Fitting a nanobody to a bacterial DUF1904 protein

A tryptophan on a helix was the landmark of this binding site, on a bacterial protein containing a DUF1904 domain. Around it lay loops bearing phenylalanines and charged side chains. Every structure and binding effect described here came from computed models of the complex, and none was measured.

The target: MPHLKIRGIEKNLIVENSKEIIDELTKIIGCDRNWFTIEHQNTKYIFDGKIVDGYTFVELYWFARDEKIKKEVADFLTKFIKKINNNKDCCIIFFTLTGDNYCDNGEFF

The starting nanobody: QVQLQESGGGLVQAGGSLRLSCAASGSVKKDDYMGWYRQAPGKQREFVAISVGKKFSEAGSVKGRFTISRDNAKNTVYLQMNSLEPEDTAVYYCNVDTPDSDYWGQGTQVTVSA

A model of the two together, with the target as the first chain:
């Protein structure tokens, strides 16, 4: 149930590196690799009437760990993404899930 | 503040079983992580098992032998350890991890003799 949404980067780069991303996140977070989903979003950025390059955004929806683990996740994802996106801008955005707002196949947590 | 009390450790022969319990006092939510770690002499503390909400997972090295379970009404997490091996000898620690803080028990010794 950690859910990653990734945009502003080529799809194949995420596909090719997805195993390593999940392997490292599993170690940092201490959870089951089968709990993860990764979505790639095909995104166009717009500025002043033009299609432009933009950030790689990684949105992580998760039941939050403590702040030390959160920083480790952010640092890992930032370093990893900048390695594969040609050192372009990268932003990691965390969204905390709660059991009252997480309905998995018709069952709340 | 969360305080953790482990129980169920001890000496057991190889092939035997033990059940560890960890009762949490204070406010622990179903969305908070409760789990088990262990530390053998001279080694780093290692992950054993974790629970959050309705999700449970055991480390690959103990999968199939150890099972984590949780009773949210009692704020208690359990570790059923079957088919114990001498390599499982360690101090086993209960952990509760919340967005605000990380809490550890005092540890309970598990010793598996050949």
């Amino acid at each position: 149930m950690p859910h990653l949404k990734i945009r502003g980067i080529e799809k194949n780069l995420i596909v090719e590196n997805s195993k390593e991303i999940i392997d490292e996140l599993t170690k940092i977070i201490g959870c089951d690799r089968n709990w993860f989903t990764i979505e790639h979003q095909n995104t166009k950025y717009i500025f002043d009437g033009k299609i432009v390059d933009g950030y790689t955004f990684v949105e992580l929806y998760w039941f939050a760990r403590d702040e030390k683990i959160k920083k480790e996740v952010a640092d890992f994802l930032t370093k990893f993404i900048k390695k594969i996106n040609n050192n372009k801008d990268c932003c990691i955005i965390f969204f905390t899930l709660t059991g009252d707002n997480y309905c998995d196949n018709g069952e709340f947590f | 503040q969360v305080q953790l009390q482990e129980s169920g450790g001890g000496l057991v022969q190889a092939g035997g079983s033990l059940r560890l319990s960890c009762a949490a006092s204070g406010s622990v939510k179903k969305d908070d992580y409760m789990g088990w770690y262990r530390q053998a002499p001279g080694k780093q503390r290692e992950f054993v098992a974790i629970s959050v909400g309705k999700k449970f997972s055991e480390a690959g090295s103990v999968k199939g032998r150890f099972t984590i379970s949780r009773d949210n009404a009692k704020n208690t997490v359990y570790l059923q350890m079957n088919s114990l091996e001498p390599e499982d000898t360690a101090v086993y620690y209960c952990n509760v991890d919340t967005p605000d803080s990380d809490y550890w028990g005092q540890g309970t010794q598990v010793t598996v003799s050949a």

Residues are numbered straight along each chain, without an antibody numbering scheme. At the start, the binder's CDR2 loop covered that tryptophan, W35, and reached the target's acidic D32, D104 and E107. CDR1 lay against the target's F63, and CDR3 met its R65 and D66. All substitutions were in the binder.

Swapping in G53M+D97H+D102N gave a weaker predicted binder than the starting design. In CDR2, M53 reached the target's F63, G99 and F109, where glycine had only grazed F109, but the binder's K55 lost its packing on F109. In CDR3, both aspartates had sat near the target's like-charged D66. Replacing them removed that repulsion, though H97 also traded a salt bridge with the target's R65 for a hydrogen bond.

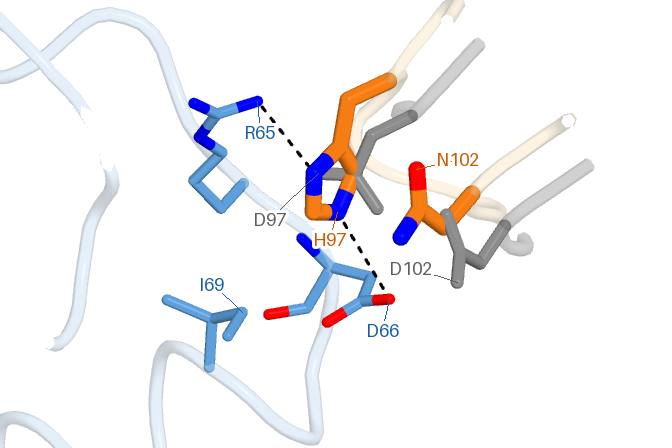
D97H+D102N beside the target's R65, D66 and I69, with old side chains gray, new ones orange and target residues blue. Each close-up shows one of several predicted models, with close polar atoms joined by dashes; the description keeps to bonds found in a majority of the models.

When I50F+S57F was applied to CDR2, predicted binding went down. Both positions already touched the target's W35, and the new rings extended to its C31. However, F57 could not keep serine's hydrogen bond to the target's D32, and the binder's framework K63 lost its salt bridge to the same residue. Leaving that carboxylate without these partners may have outweighed the extra packing.

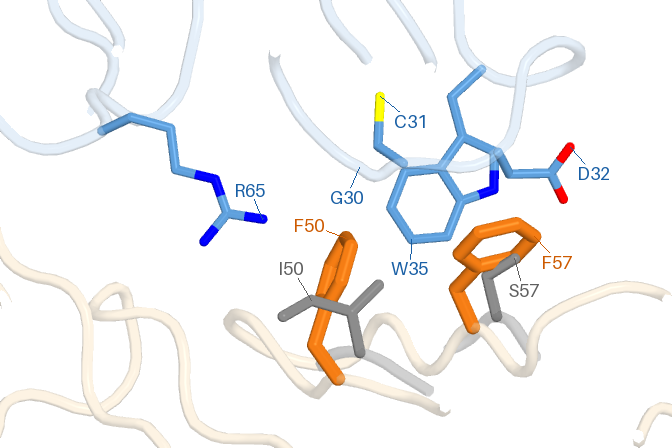
I50F+S57F near the target's G30, C31, D32 and W35.

According to the prediction, the K54R+D97E variant bound far worse than the starting design. The binder's K54 and D97 had formed salt bridges with the target's E107 and R65, respectively. Both substitutions kept the charge while lengthening the side chain, yet the model found no reliable placement, leaving no contacts to explain the loss.

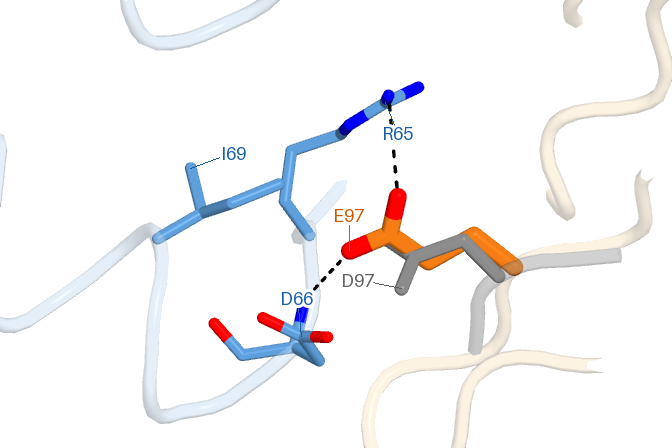
D97E with the target's R65, D66 and I69.

The outcome of V52I+T98Y+D102T was a predicted loss of binding. In CDR2, I52 kept valine's contacts with the target's M1, W35 and F63 and added F109. In CDR3, T102 hydrogen-bonded to the target's D66, while Y98 remained peripheral. Against these gains, the binder's K55 lost its salt bridge to the target's D104, a possible cause of the decline.

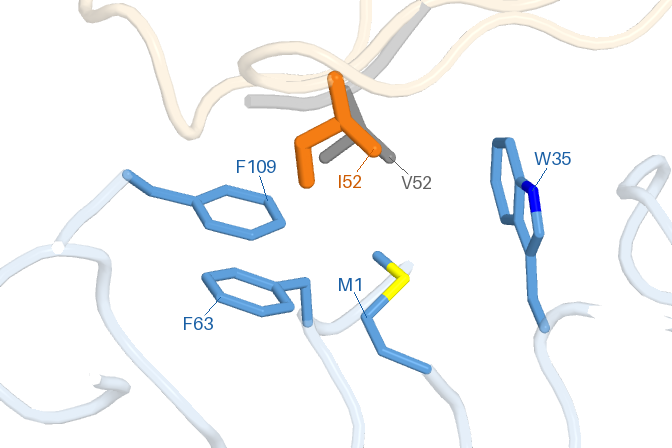
V52I among the target's M1, W35, F63 and F109.

With G53L+K55M, modelled binding came out weaker than for the starting design. L53 packed against the target's F63, G99 and F109, while the binder's K30 lost hold of F109. M55 preserved lysine's packing on the target's W35 and F109 but had no charge to offer D104, again suggesting that this salt bridge mattered.

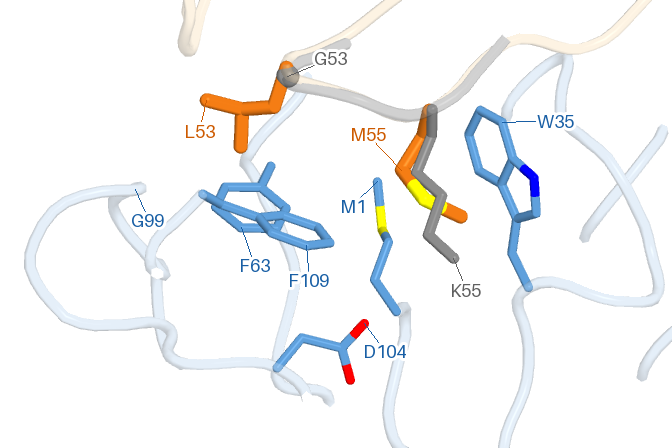
G53L+K55M near the target's W35, F63, D104 and F109.

What happened to predicted binding with I50R+G53K+T98I was that it fell sharply. No trustworthy complex emerged. Long cationic side chains had replaced an isoleucine on the target's W35 and a glycine beside its F109. These may have been hard to accommodate, although the CDR3 change could not be cleared of blame.

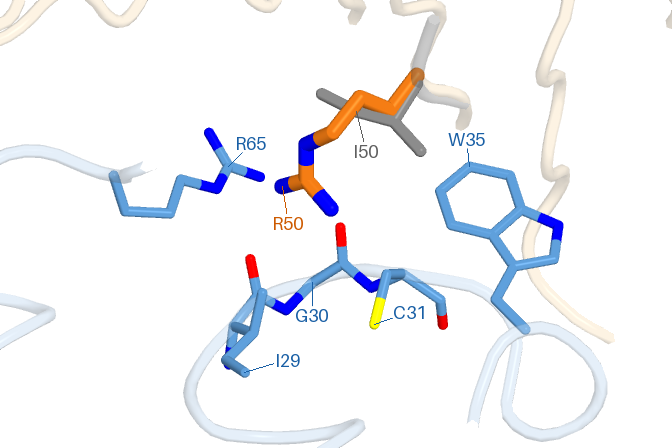
I50R near the target's C31, W35 and R65, with the variant laid onto the earlier design's pose.

Swapping in D31R+Y33M+G53N left a much weaker predicted binder, which could not be placed with confidence. In CDR1, D31 and Y33 had both packed on the target's F63 and hydrogen-bonded to its backbone, at G99 and F63 respectively. Reversing one's charge and removing the other's ring and hydroxyl may have undone this anchor.

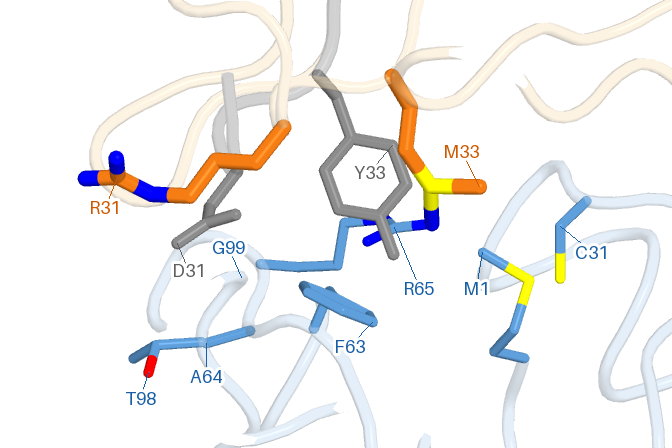
D31R+Y33M around the target's F63, R65, T98 and G99.

When Y33H+G53R+D97S was applied, computed binding dropped steeply, and the binder's position was again uncertain. Histidine is shorter than the tyrosine that had reached the target's F63 backbone, and serine lacks the charge that had paired with its R65. Either could have contributed, as could arginine in place of the glycine.

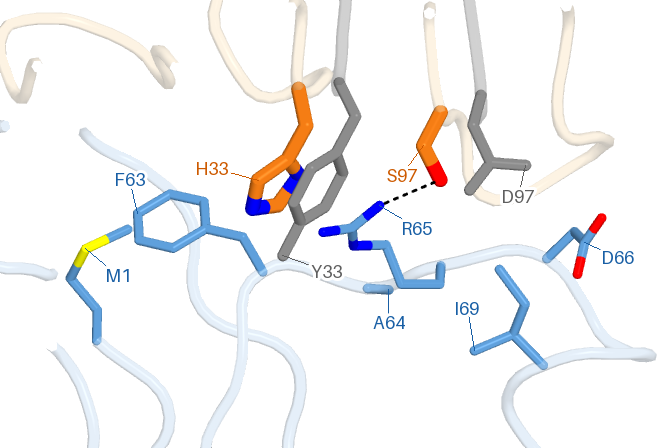
Y33H+D97S near the target's F63, R65 and D66.

According to the prediction, the K55R+D97N+S101G variant bound better than the starting design. R55 retained lysine's packing on the target's W35 and F109 and its salt bridge to D104. N97 gave up the bridge to the target's R65 but kept its packing and its bond to the D66 backbone, and replaced repulsion from D66 with another hydrogen bond. G101 only brushed D66. The neutral amide plausibly suited this mixed-charge patch, though its effect was not isolated. All three substitutions were carried forward.

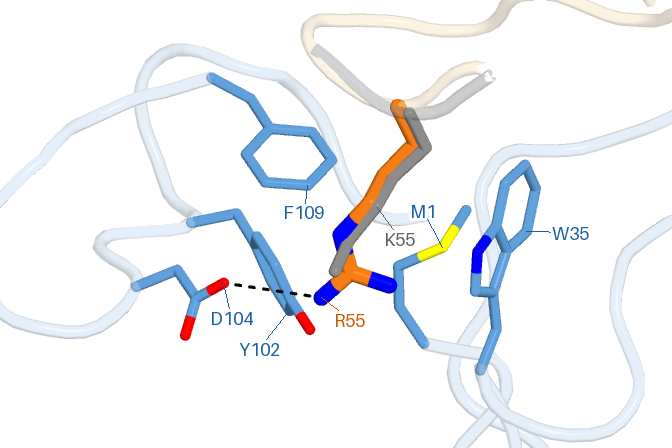
K55R beside the target's W35, D104 and F109.

The outcome of D31H+G53T+D102L was a large predicted loss against this new best design. The substitutions altered the CDR1 contact with the target's F63, T98 and G99, filled in the CDR2 glycine and removed a charge near the target's D66. Without a dependable model of the complex, the cause stayed open.

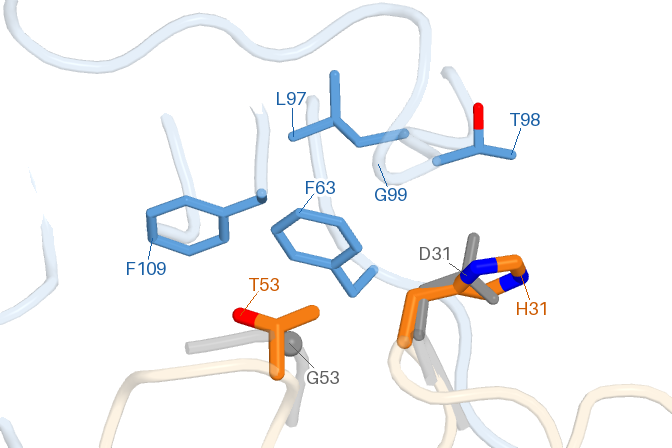
D31H+G53T near the target's F63, T98, G99 and F109.

With Y33M+G53F, predicted binding came out far weaker than for the best design so far. M33 still touched the target's R65 but lost tyrosine's packing and hydrogen bond at F63. F53 spread across the target's F63, G99, Y102 and F109, while the binder's R55 lost contact with F109. A large residue at 53 seemed to compete with its neighbours for that ring.

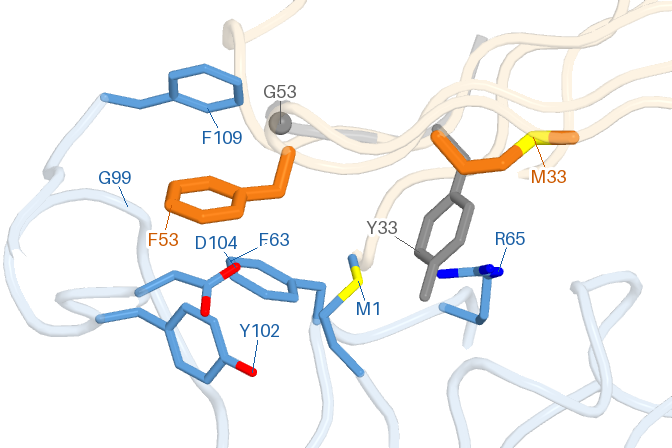
Y33M+G53F among the target's F63, R65, Y102 and F109.

What happened to predicted binding with D31W+T98N was that it rose sharply. W31 gave up aspartate's hydrogen bond and packed across the target's F63, T98 and G99, a surface that probably suited a broad ring. Where threonine had made only slight contact, N98 formed a backbone-to-backbone hydrogen bond with the target's D66. The binder's Y33 also gained the target's I29, and its P99 regained an earlier contact with A64. The pair shared the credit, and both joined the best design so far.

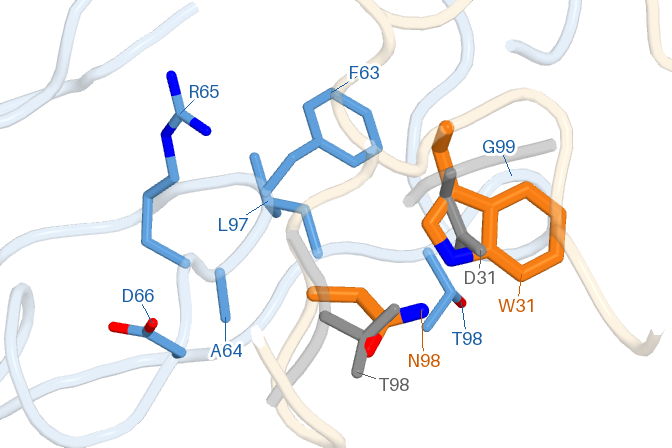
D31W+T98N with the target's F63, D66, T98 and G99.

Swapping in F56Y+S57A+N97K produced a far weaker predicted binder. Y56, like the phenylalanine before it, hardly met the target's W35, and A57 lost serine's hydrogen bond to the target's D32. K97 abandoned asparagine's hydrogen bonds to the target's D66 and lay against I69 and R65, where its positive charge was probably unwelcome.

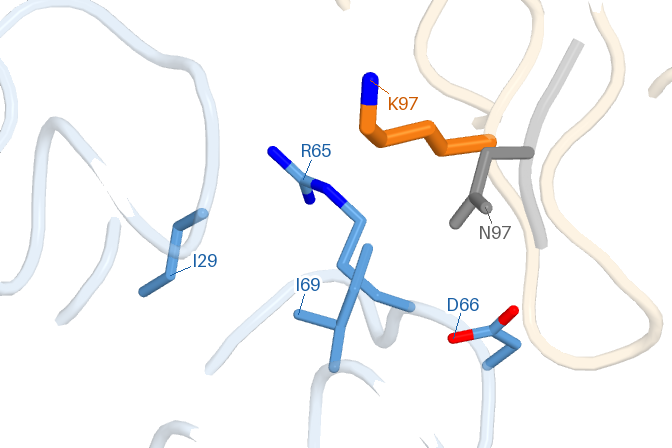
N97K near the target's R65, D66 and I69.

When I50S+S57A was applied, predicted binding stayed about flat, so neither was kept. S50 replaced isoleucine's by now faint contacts with a hydrogen bond to the target's G30 backbone. A57 packed on the target's C31, D32 and W35 without serine's hydrogen bond, and the binder's Y33 lost its bond to the F63 backbone. Unless S50 was compensating, alanine was tolerable at 57, pointing to K97 as the likelier problem in the previous design.

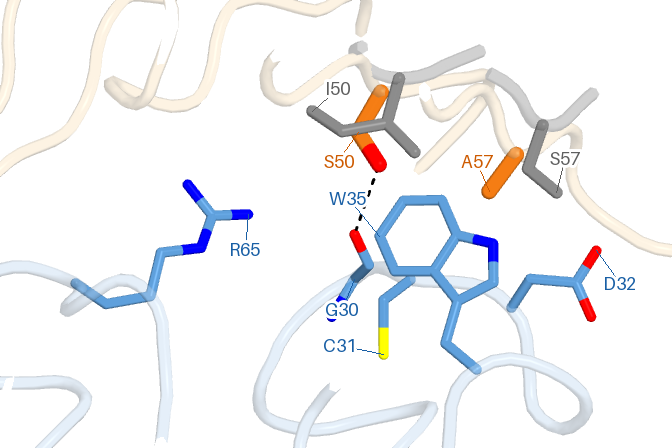
I50S+S57A by the target's G30, C31, D32 and W35.

According to the prediction, the P99Q+G101R variant bound far worse than the best design so far. The binder shifted on the target: Q99 met the target's T98, whereas proline had rested on A64, and R101 found no lasting partner. The binder's W31 lost its whole patch to its own neighbour, D32. The rigid proline and small glycine may have helped shape CDR3 for the earlier fit.

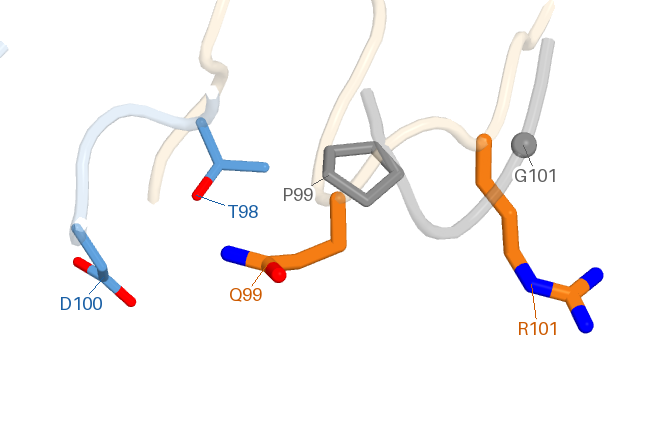
P99Q+G101R near the target's T98 and D100, with the old binder laid onto the new pose.

The outcome of V52L+K54P was no real change in predicted binding, and the pair was not retained. L52 kept the target's W35 and F63 but let go of M1. P54 still packed on the target's F109 without lysine's salt bridge to E107, which suggested that this bridge was dispensable.

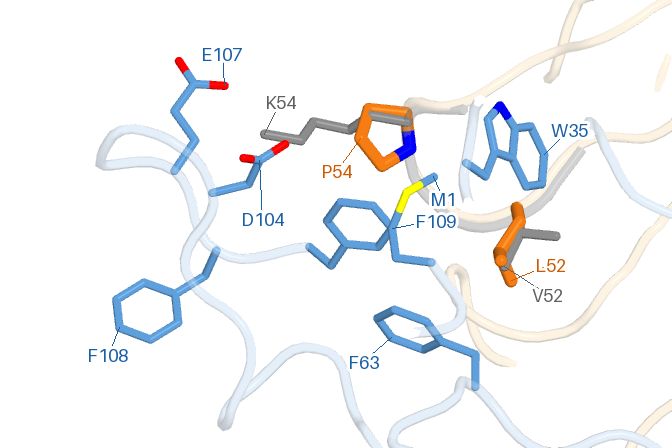
V52L+K54P near the target's W35, F63, E107 and F109.

With V52I+G53M+R55G, modelled binding came out far weaker than for the best design so far. I52 matched valine's contacts, and M53 reached the target's F63 and F109. G55, however, surrendered arginine's packing on the target's M1, W35 and F109 along with the D104 salt bridge, probably the heaviest cost.

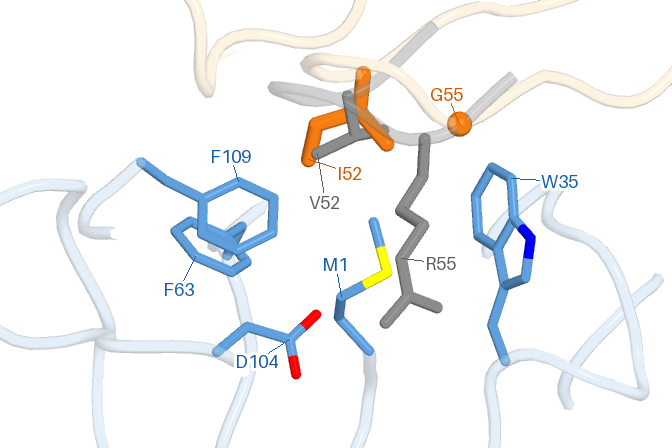
V52I+R55G among the target's M1, W35, D104 and F109.

The best design overall carried D31W+K55R+D97N+T98N+S101G. It had a confidently modelled interface and was predicted to bind far better than the starting nanobody.

Its sequence: QVQLQESGGGLVQAGGSLRLSCAASGSVKKWDYMGWYRQAPGKQREFVAISVGKRFSEAGSVKGRFTISRDNAKNTVYLQMNSLEPEDTAVYYCNVNNPDGDYWGQGTQVTVSA

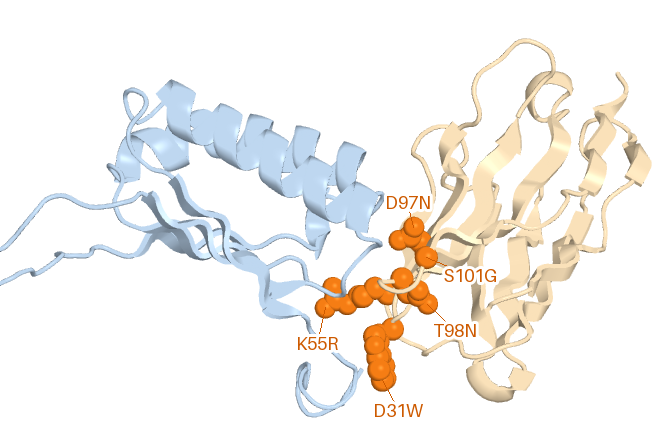
The whole final complex, with the target pale blue, the binder pale orange and side chains that differ from the start as orange spheres.

For this target, the predictions favored aromatic CDR1 residues around its F63: tryptophan at binder position 31 and tyrosine at 33. In CDR2, they favored a compact hydrophobic residue at 52 against the target's W35 and F63, and a long cationic one at 55 that could pack on W35 and F109 while pairing with D104. In CDR3, they favored asparagines at 97 and 98, hydrogen-bonding to the target's D66, with proline at 99 and glycine at 101. Binder positions 50, 54 and 57 looked more forgiving.

The predictions argued against phenylalanines at 50 and 57 together, lysine at 97 and removing the charge at 55. Every design that replaced the binder's G53 also fared worse, even when it added contacts. Because substitutions always came in groups, each of these preferences remained an inference.